Researcher: The target is aminoglycoside 3-N-acetyltransferase I from Dinghuibacter silviterrae.

Target sequence: MLSARDLSMFSDLLEVLAEAFGGPFGGSTGSAALLGKPHFLAVVALDGLRVVGGLTSYMLESYTSSRPLLYVYDLAVASAYRRQGIGTGLIRFITAYGRENGFEEIFVQAHRADSYALDFYRRAGATSEEDVVQFSFSL

Starting minibinder sequence: DEELERLFAEFGRIILLSGDEPQYYIVLGPNRFARVSSEDGKYYIWVIDEDGDTVLETEPLSREEAVRLIRELRRQ

Here is the predicted structure of the unmutated complex.
Amino acid sequence: MLSARDLSMFSDLLEVLAEAFGGPFGGSTGSAALLGKPHFLAVVALDGLRVVGGLTSYMLESYTSSRPLLYVYDLAVASAYRRQGIGTGLIRFITAYGRENGFEEIFVQAHRADSYALDFYRRAGATSEEDVVQFSFSL
Amino acid sequence: DEELERLFAEFGRIILLSGDEPQYYIVLGPNRFARVSSEDGKYYIWVIDEDGDTVLETEPLSREEAVRLIRELRRQ
């Protein structure tokens, strides 16, 4: 069961993500309900008691493999704490976690125009899939 | 657990938040993480490397033993 402290850390992570990607993000109670979902994972990086970065992710069960995929949705480091290896540390953590827990693959998407994110993921050891186009249907 | 909280603050913690219970990790170095849990006043430490292999798994430890082990692992 998640404590009030756990919910506070998630709220702080959402503030870091909002700074990085444009926010604010949704309401406090709706966000806490997402942590209750078994396929949603959040990773929080701390410096002392301060949230300095993290990521959000979704586990995708596969019908072609017994090993799930882990979709990293957002990853960010607070602007005051960049260039200190926190982002690389988050990737190293989630890949070690994924291997220990039997995930087949971790994947993440970045805008082609976001050269900083592209360079970051390549330096972290990711390979890119550039022949896939994302389509959406507005509902 | 104030001494452990100060130790965790010193070493830069990672916390995995999920629906069941959070998992607490201490960063030991660029490629090693220590998962720490407690139950009934005893502490349990698992060290995983960058490949996801458990390279140390402890017997139940007292609080003082756990703090000493974490400091020693951090020095390596």

Modeller: Every structure and outcome here is a computed prediction, unconfirmed by experiment.

Researcher: The first swap is L to V at position 16, in the binder's first strand, where leucine touches target Y97. What happens?

Modeller: Computed binding goes up, making this the best design so far. Valine touches both target F93 and Y97. Binder Q23 gains a hydrogen bond to target Y97, binder I48 reaches target A96, and binder D51 forms a salt bridge with target R99. The short, branched valine probably suits the strand and seats it against the aromatic pair.

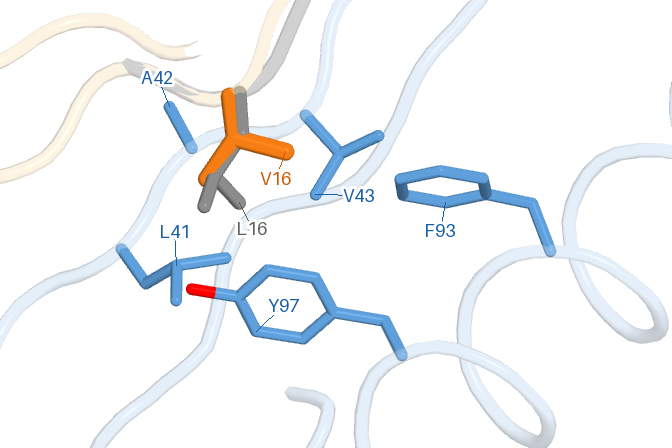
L to V at position 16, with the old side chain gray, the new one orange and target residues, including F93 and Y97, blue. Each close-up shows one of several predicted models, with close polar atoms joined by dashes; a bond that most other predictions lack is treated as absent in the text.

Researcher: Keeping that, what about A to V at position 9, V to D at position 16 and L to I at position 17? Binder A9, in a loop, has no steady contact, V16 meets that aromatic pair, and L17 touches target D6, F10 and V44.

Modeller: The design ranks far lower and binds in a different modelled pose. Binder residue 17 switches its backbone hydrogen bond from target A42 to V44, and the aspartate lies by target V44 and L46. A charge facing the aromatic patch may displace the strand, but no swap is isolated.

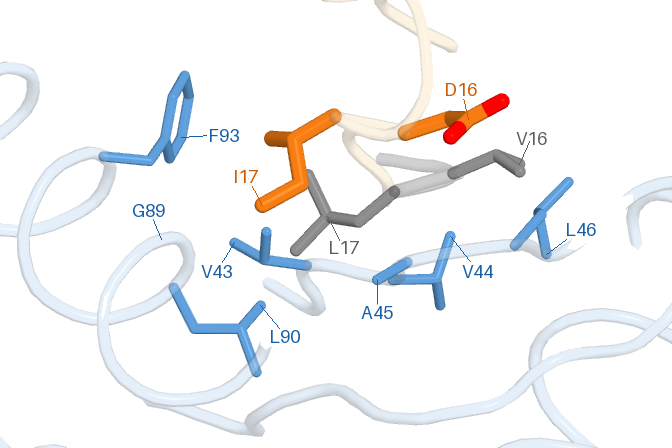
L to I at position 17 and V to D at position 16 near target V44, L46 and F93, with the old binder laid onto the new pose.

Researcher: And I to V at position 48, in the fourth strand, against target A96 and E100?

Modeller: The ranking hardly moves, so isoleucine stays. Valine retains target E100 but loses A96, suggesting that contact contributes little.

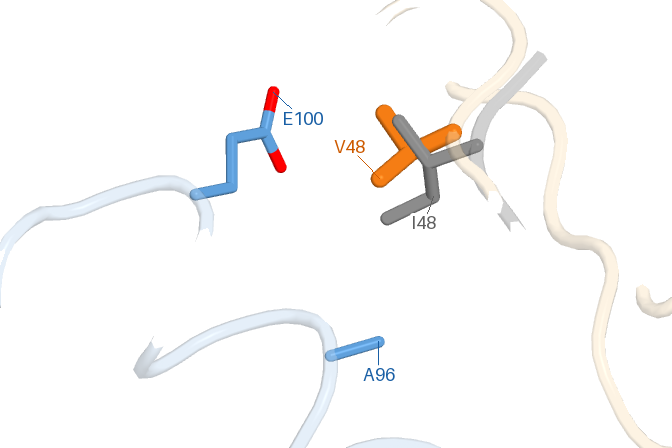
I to V at position 48, beside target A96 and E100.

Researcher: What of D to E at position 20, a loop residue whose backbone hydrogen bonds to target M1?

Modeller: Computed binding holds level, and the swap is set aside. The backbone bond persists, probably indifferent to the longer side chain.

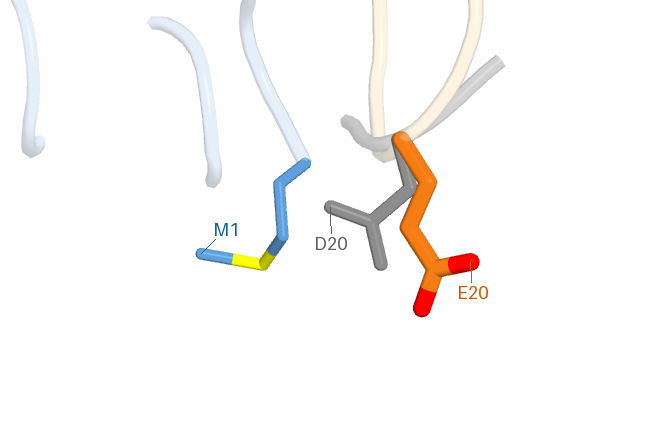
D to E at position 20, beside target M1.

Researcher: Another loop backbone bonds to target R99. What does E to S at position 50 do there?

Modeller: It ranks about the same and is not adopted. Serine preserves the bond and touches target R92, while binder D51 loses its salt bridge. The glutamate side chain seems dispensable.

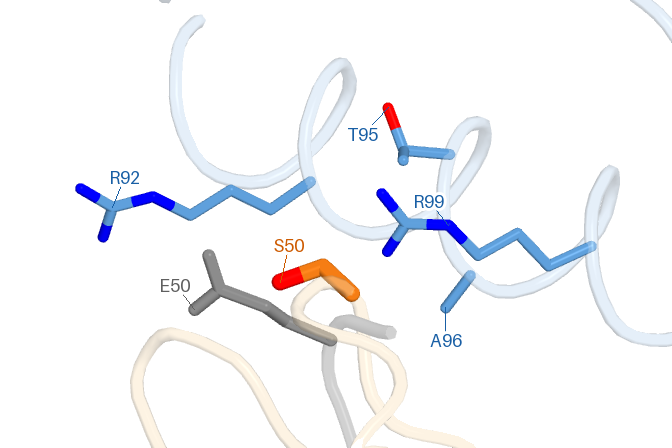
E to S at position 50, near target R92 and R99.

Researcher: How about I to A at position 15? This first-strand isoleucine contacts target M9 and L46, and its backbone pairs with target V44.

Modeller: There is little predicted difference, and isoleucine remains. Alanine loses target L46 but keeps M9 and the backbone pairing. New contacts, including a salt bridge from binder R35 to target E100, may compensate.

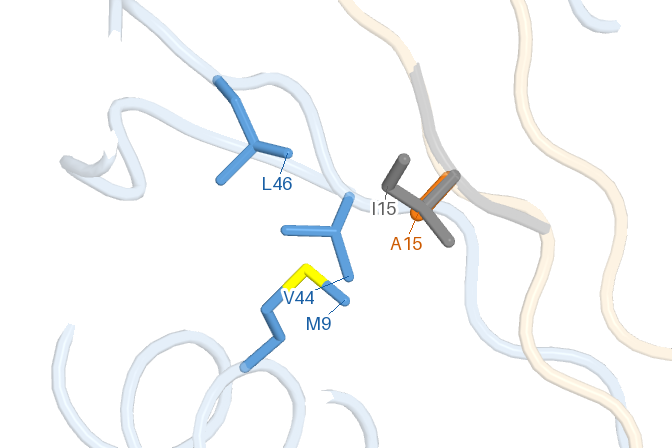
I to A at position 15, with target M9, V44 and L46.

Researcher: Back at the loop bonded to target R99, what about E to Q at position 50?

Modeller: Computed binding is essentially unchanged, so glutamate stays. As with serine, the backbone bond survives, and the negative charge appears unnecessary.

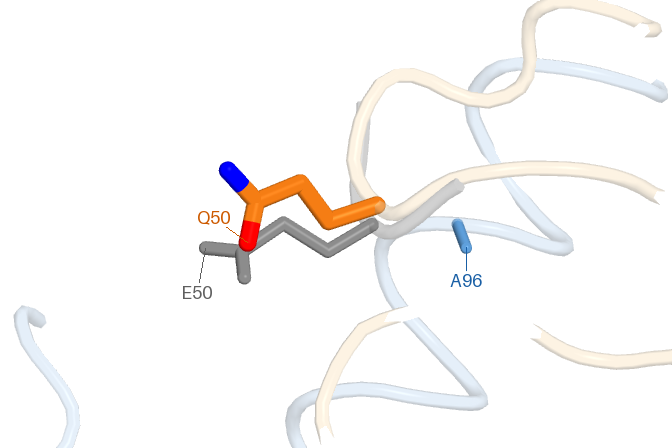
E to Q at position 50, near target A96.

Researcher: Next is R to I at position 13, in the first strand. Arginine rests against target L46, pairs with its backbone and hydrogen bonds to the backbone of target G48.

Modeller: This is a better predicted binder and becomes the best design so far. Isoleucine keeps both interactions with target L46 but drops G48. In the binder's first helix, E2 and E5 now reach target R5, although some contacts elsewhere disappear, including binder D51's salt bridge. A hydrophobic, strand-favoring residue plausibly fits better beside the target leucine.

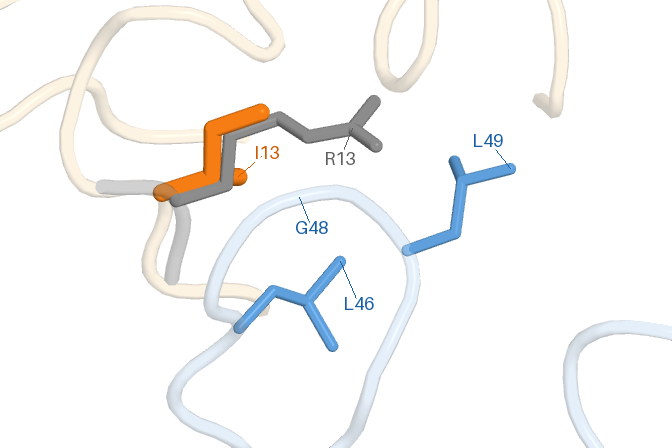
R to I at position 13, with target L46, G48 and L49.

Researcher: From there, consider I to G at position 15, V to L at position 16 and D to V at position 20. The old residues meet target M9 and L46; L41, F93 and Y97; and M1, respectively.

Modeller: Computed binding goes down sharply. Glycine keeps only its backbone bond, leucine loses target F93, and valine trades target M1 for P38. Flexible glycine could loosen the strand, and leucine already ranks below valine at position 16, but their shares cannot be separated.

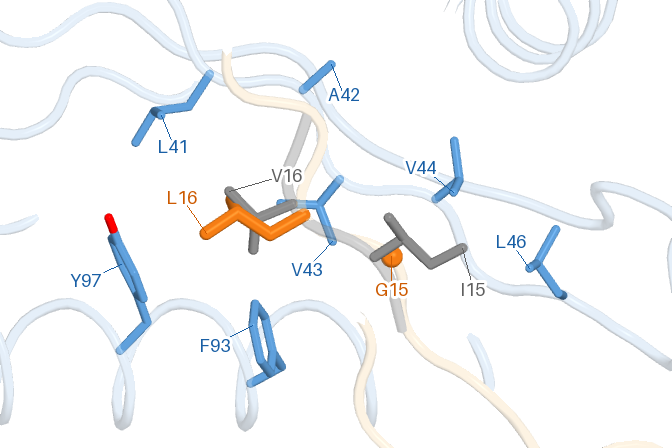
V to L at position 16 and I to G at position 15, near target V44, L46, F93 and Y97.

Researcher: What about E to Q at position 2, I to F at position 13 and L to A at position 17? Binder E2 touches target R5, binder I13 touches target L46, and binder L17 sits among target D6, M9, F10 and A42.

Modeller: That makes a much poorer predicted binder. Glutamine has no steady partner, phenylalanine retains only the backbone bond, and alanine keeps its backbone bond but otherwise touches just target L35. Emptying the leucine's largely hydrophobic site is a plausible cause, though the other swaps may contribute.

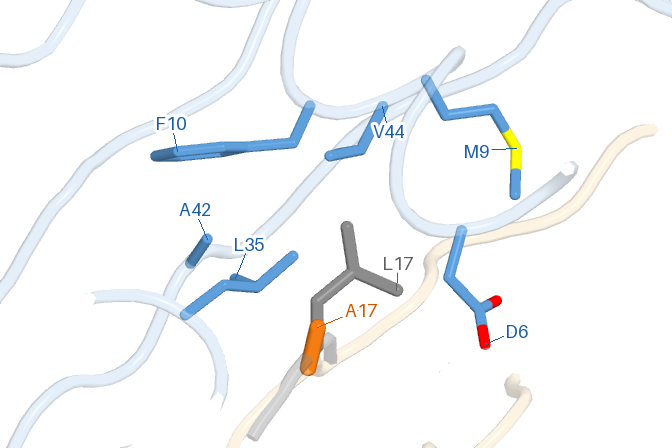
L to A at position 17, among target D6, M9, F10, L35 and A42.

Researcher: And S to L at position 18? This loop serine only grazes target L35, P38, F40 and L41.

Modeller: It is predicted to destabilize the complex greatly. The pose shifts: the new leucine takes over binder L17's site at target M9, F10 and A42, and binder I14 replaces I13 in pairing with target L46. An extra leucine apparently competes for that site, sliding the strand by one residue.

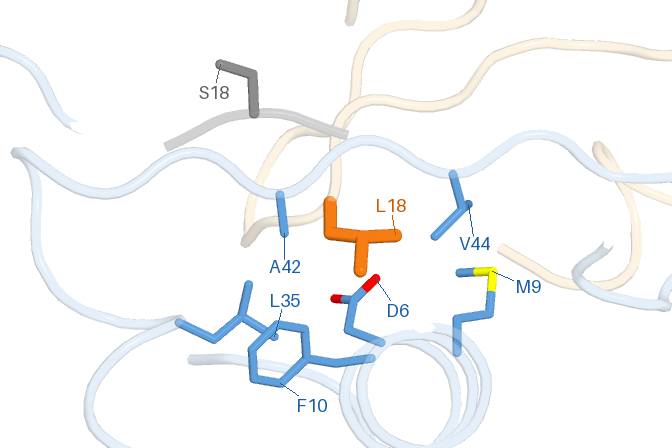
S to L at position 18 near target M9, F10 and A42, with the old binder laid onto the new pose.

Researcher: Take D to E at position 20, P to N at position 22 and Q to V at position 23, running from the loop into the second strand. The old residues contact target M1, D6 and Y97, respectively.

Modeller: The design ranks much lower. None of the new residues holds a steady target contact. Since glutamate at position 20 is neutral alone in an earlier design, the cost may come from losing the glutamine's hydrogen bond or from changing the loop in several places.

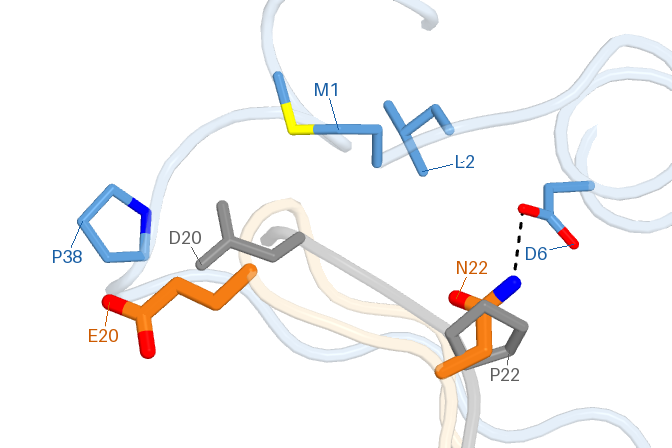
D to E at position 20 and P to N at position 22, near target M1, L2, D6 and P38.

Researcher: What does E to I at position 5 do? This helix glutamate touches target L46 and forms a salt bridge with target R5.

Modeller: It ranks about level, leaving the best design so far in place. Isoleucine lies against target M9 and L46, and binder A9 reaches target G48. Hydrophobic contact seems to offset the lost salt bridge.

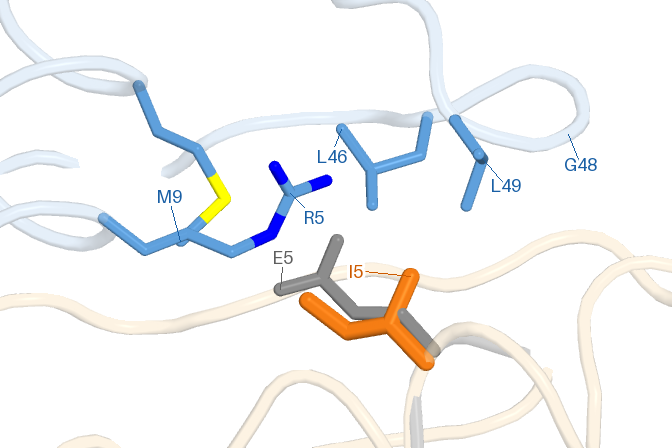
E to I at position 5, near target R5, M9 and L46.

Researcher: And P to N at position 22 alone, where proline leans on target D6?

Modeller: Computed binding barely changes, so proline stays. Asparagine hydrogen bonds to target D6, perhaps an even exchange. This swap alone therefore does not explain the combined loop result.

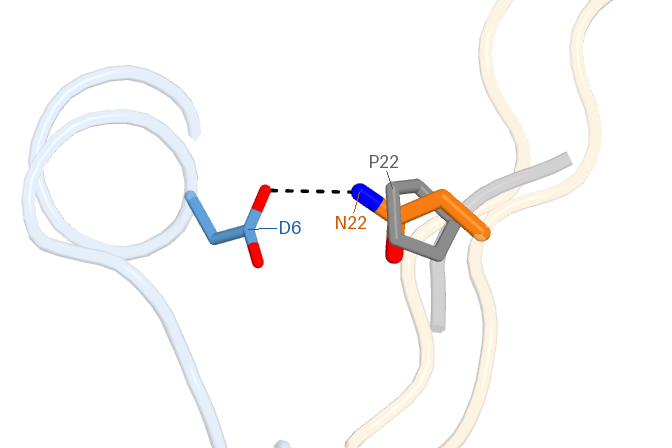
P to N at position 22, beside target D6.

Researcher: How about E to Q at position 21, a loop residue that just brushes target M1?

Modeller: The ranking is much the same, and glutamate remains. Glutamine is equally peripheral, so the charge probably matters little.

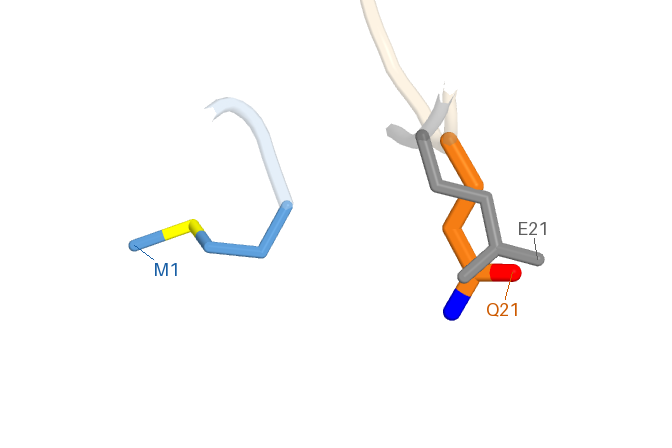
E to Q at position 21, beside target M1.

Researcher: Suppose we combine E to I at position 5, D to E at position 20 and F to W at position 33. Binder E5 meets target R5 and L46, binder D20 bonds to target M1, and the third-strand phenylalanine touches target R92, F93 and A96.

Modeller: Together they are predicted to stabilize the complex, giving a new best design so far. Isoleucine again meets target M9 and L46, glutamate keeps the backbone bond, and tryptophan has the phenylalanine's partners. The first two swaps are neutral separately, so the larger ring may cover the target helix better. It never appears alone, however, and the gain could require the combination.

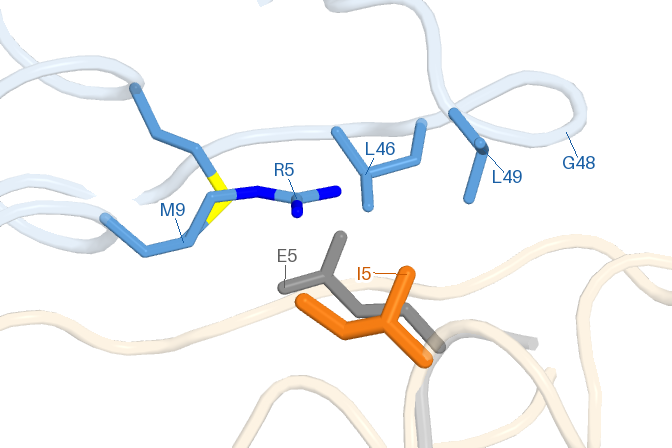
E to I at position 5, with target R5, M9, L46 and G48.

Researcher: What about R to K at position 35, a third-strand residue forming a salt bridge with target E100?

Modeller: Computed binding stays about the same, and arginine is retained. Lysine makes the same bridge, so either positive side chain seems adequate.

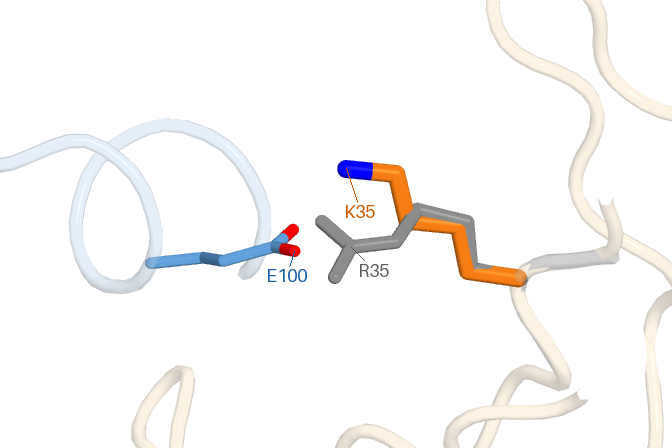
R to K at position 35, beside target E100.

Researcher: Which design is best overall?

Modeller: The one carrying binder I5, I13, V16, E20 and W33. It ranks far higher than the start, and its interface is predicted with confidence.

Final sequence: DEELIRLFAEFGIIIVLSGEEPQYYIVLGPNRWARVSSEDGKYYIWVIDEDGDTVLETEPLSREEAVRLIRELRRQ

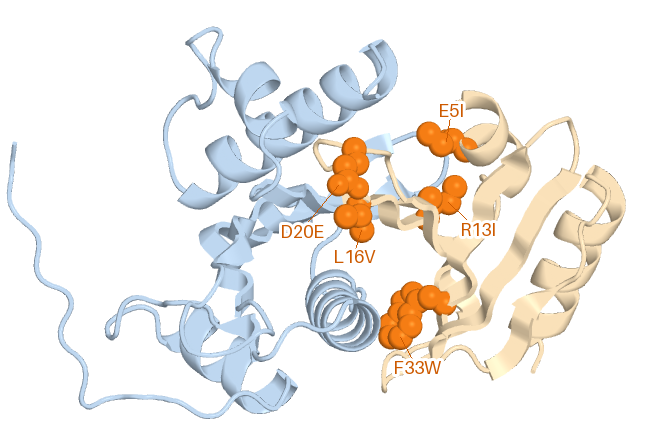
The final complex, with the target pale blue, the binder pale orange and side chains that differ from the start as orange spheres.

Researcher: What does this target want from a binder?

Modeller: The predictions favor a strand whose backbone at binder positions 13, 15 and 17 pairs with target L46, V44 and A42. They prefer branched hydrophobic residues along it: isoleucine at 13 beside target L46, and valine at 16 against target F93 and Y97. Leucine at 17 appears suited to the site by target M9 and F10, while position 15 tolerates alanine.

Around that strand, the favored design has an aromatic at binder position 33 against the target helix, a hydrophobic residue at 5, glutamine at 23 bonding to target Y97, and a positive charge at 35 facing target E100. Binder positions 20, 21, 22, 48 and 50 accept modest single swaps.

The predictions disfavor leucine at binder position 18, which shifts the strand pairing. With less certainty about individual causes, they also disfavor combinations that put a charge at 16, glycine at 15 or alanine at 17, or that strip the contacts from positions 20 to 23 together.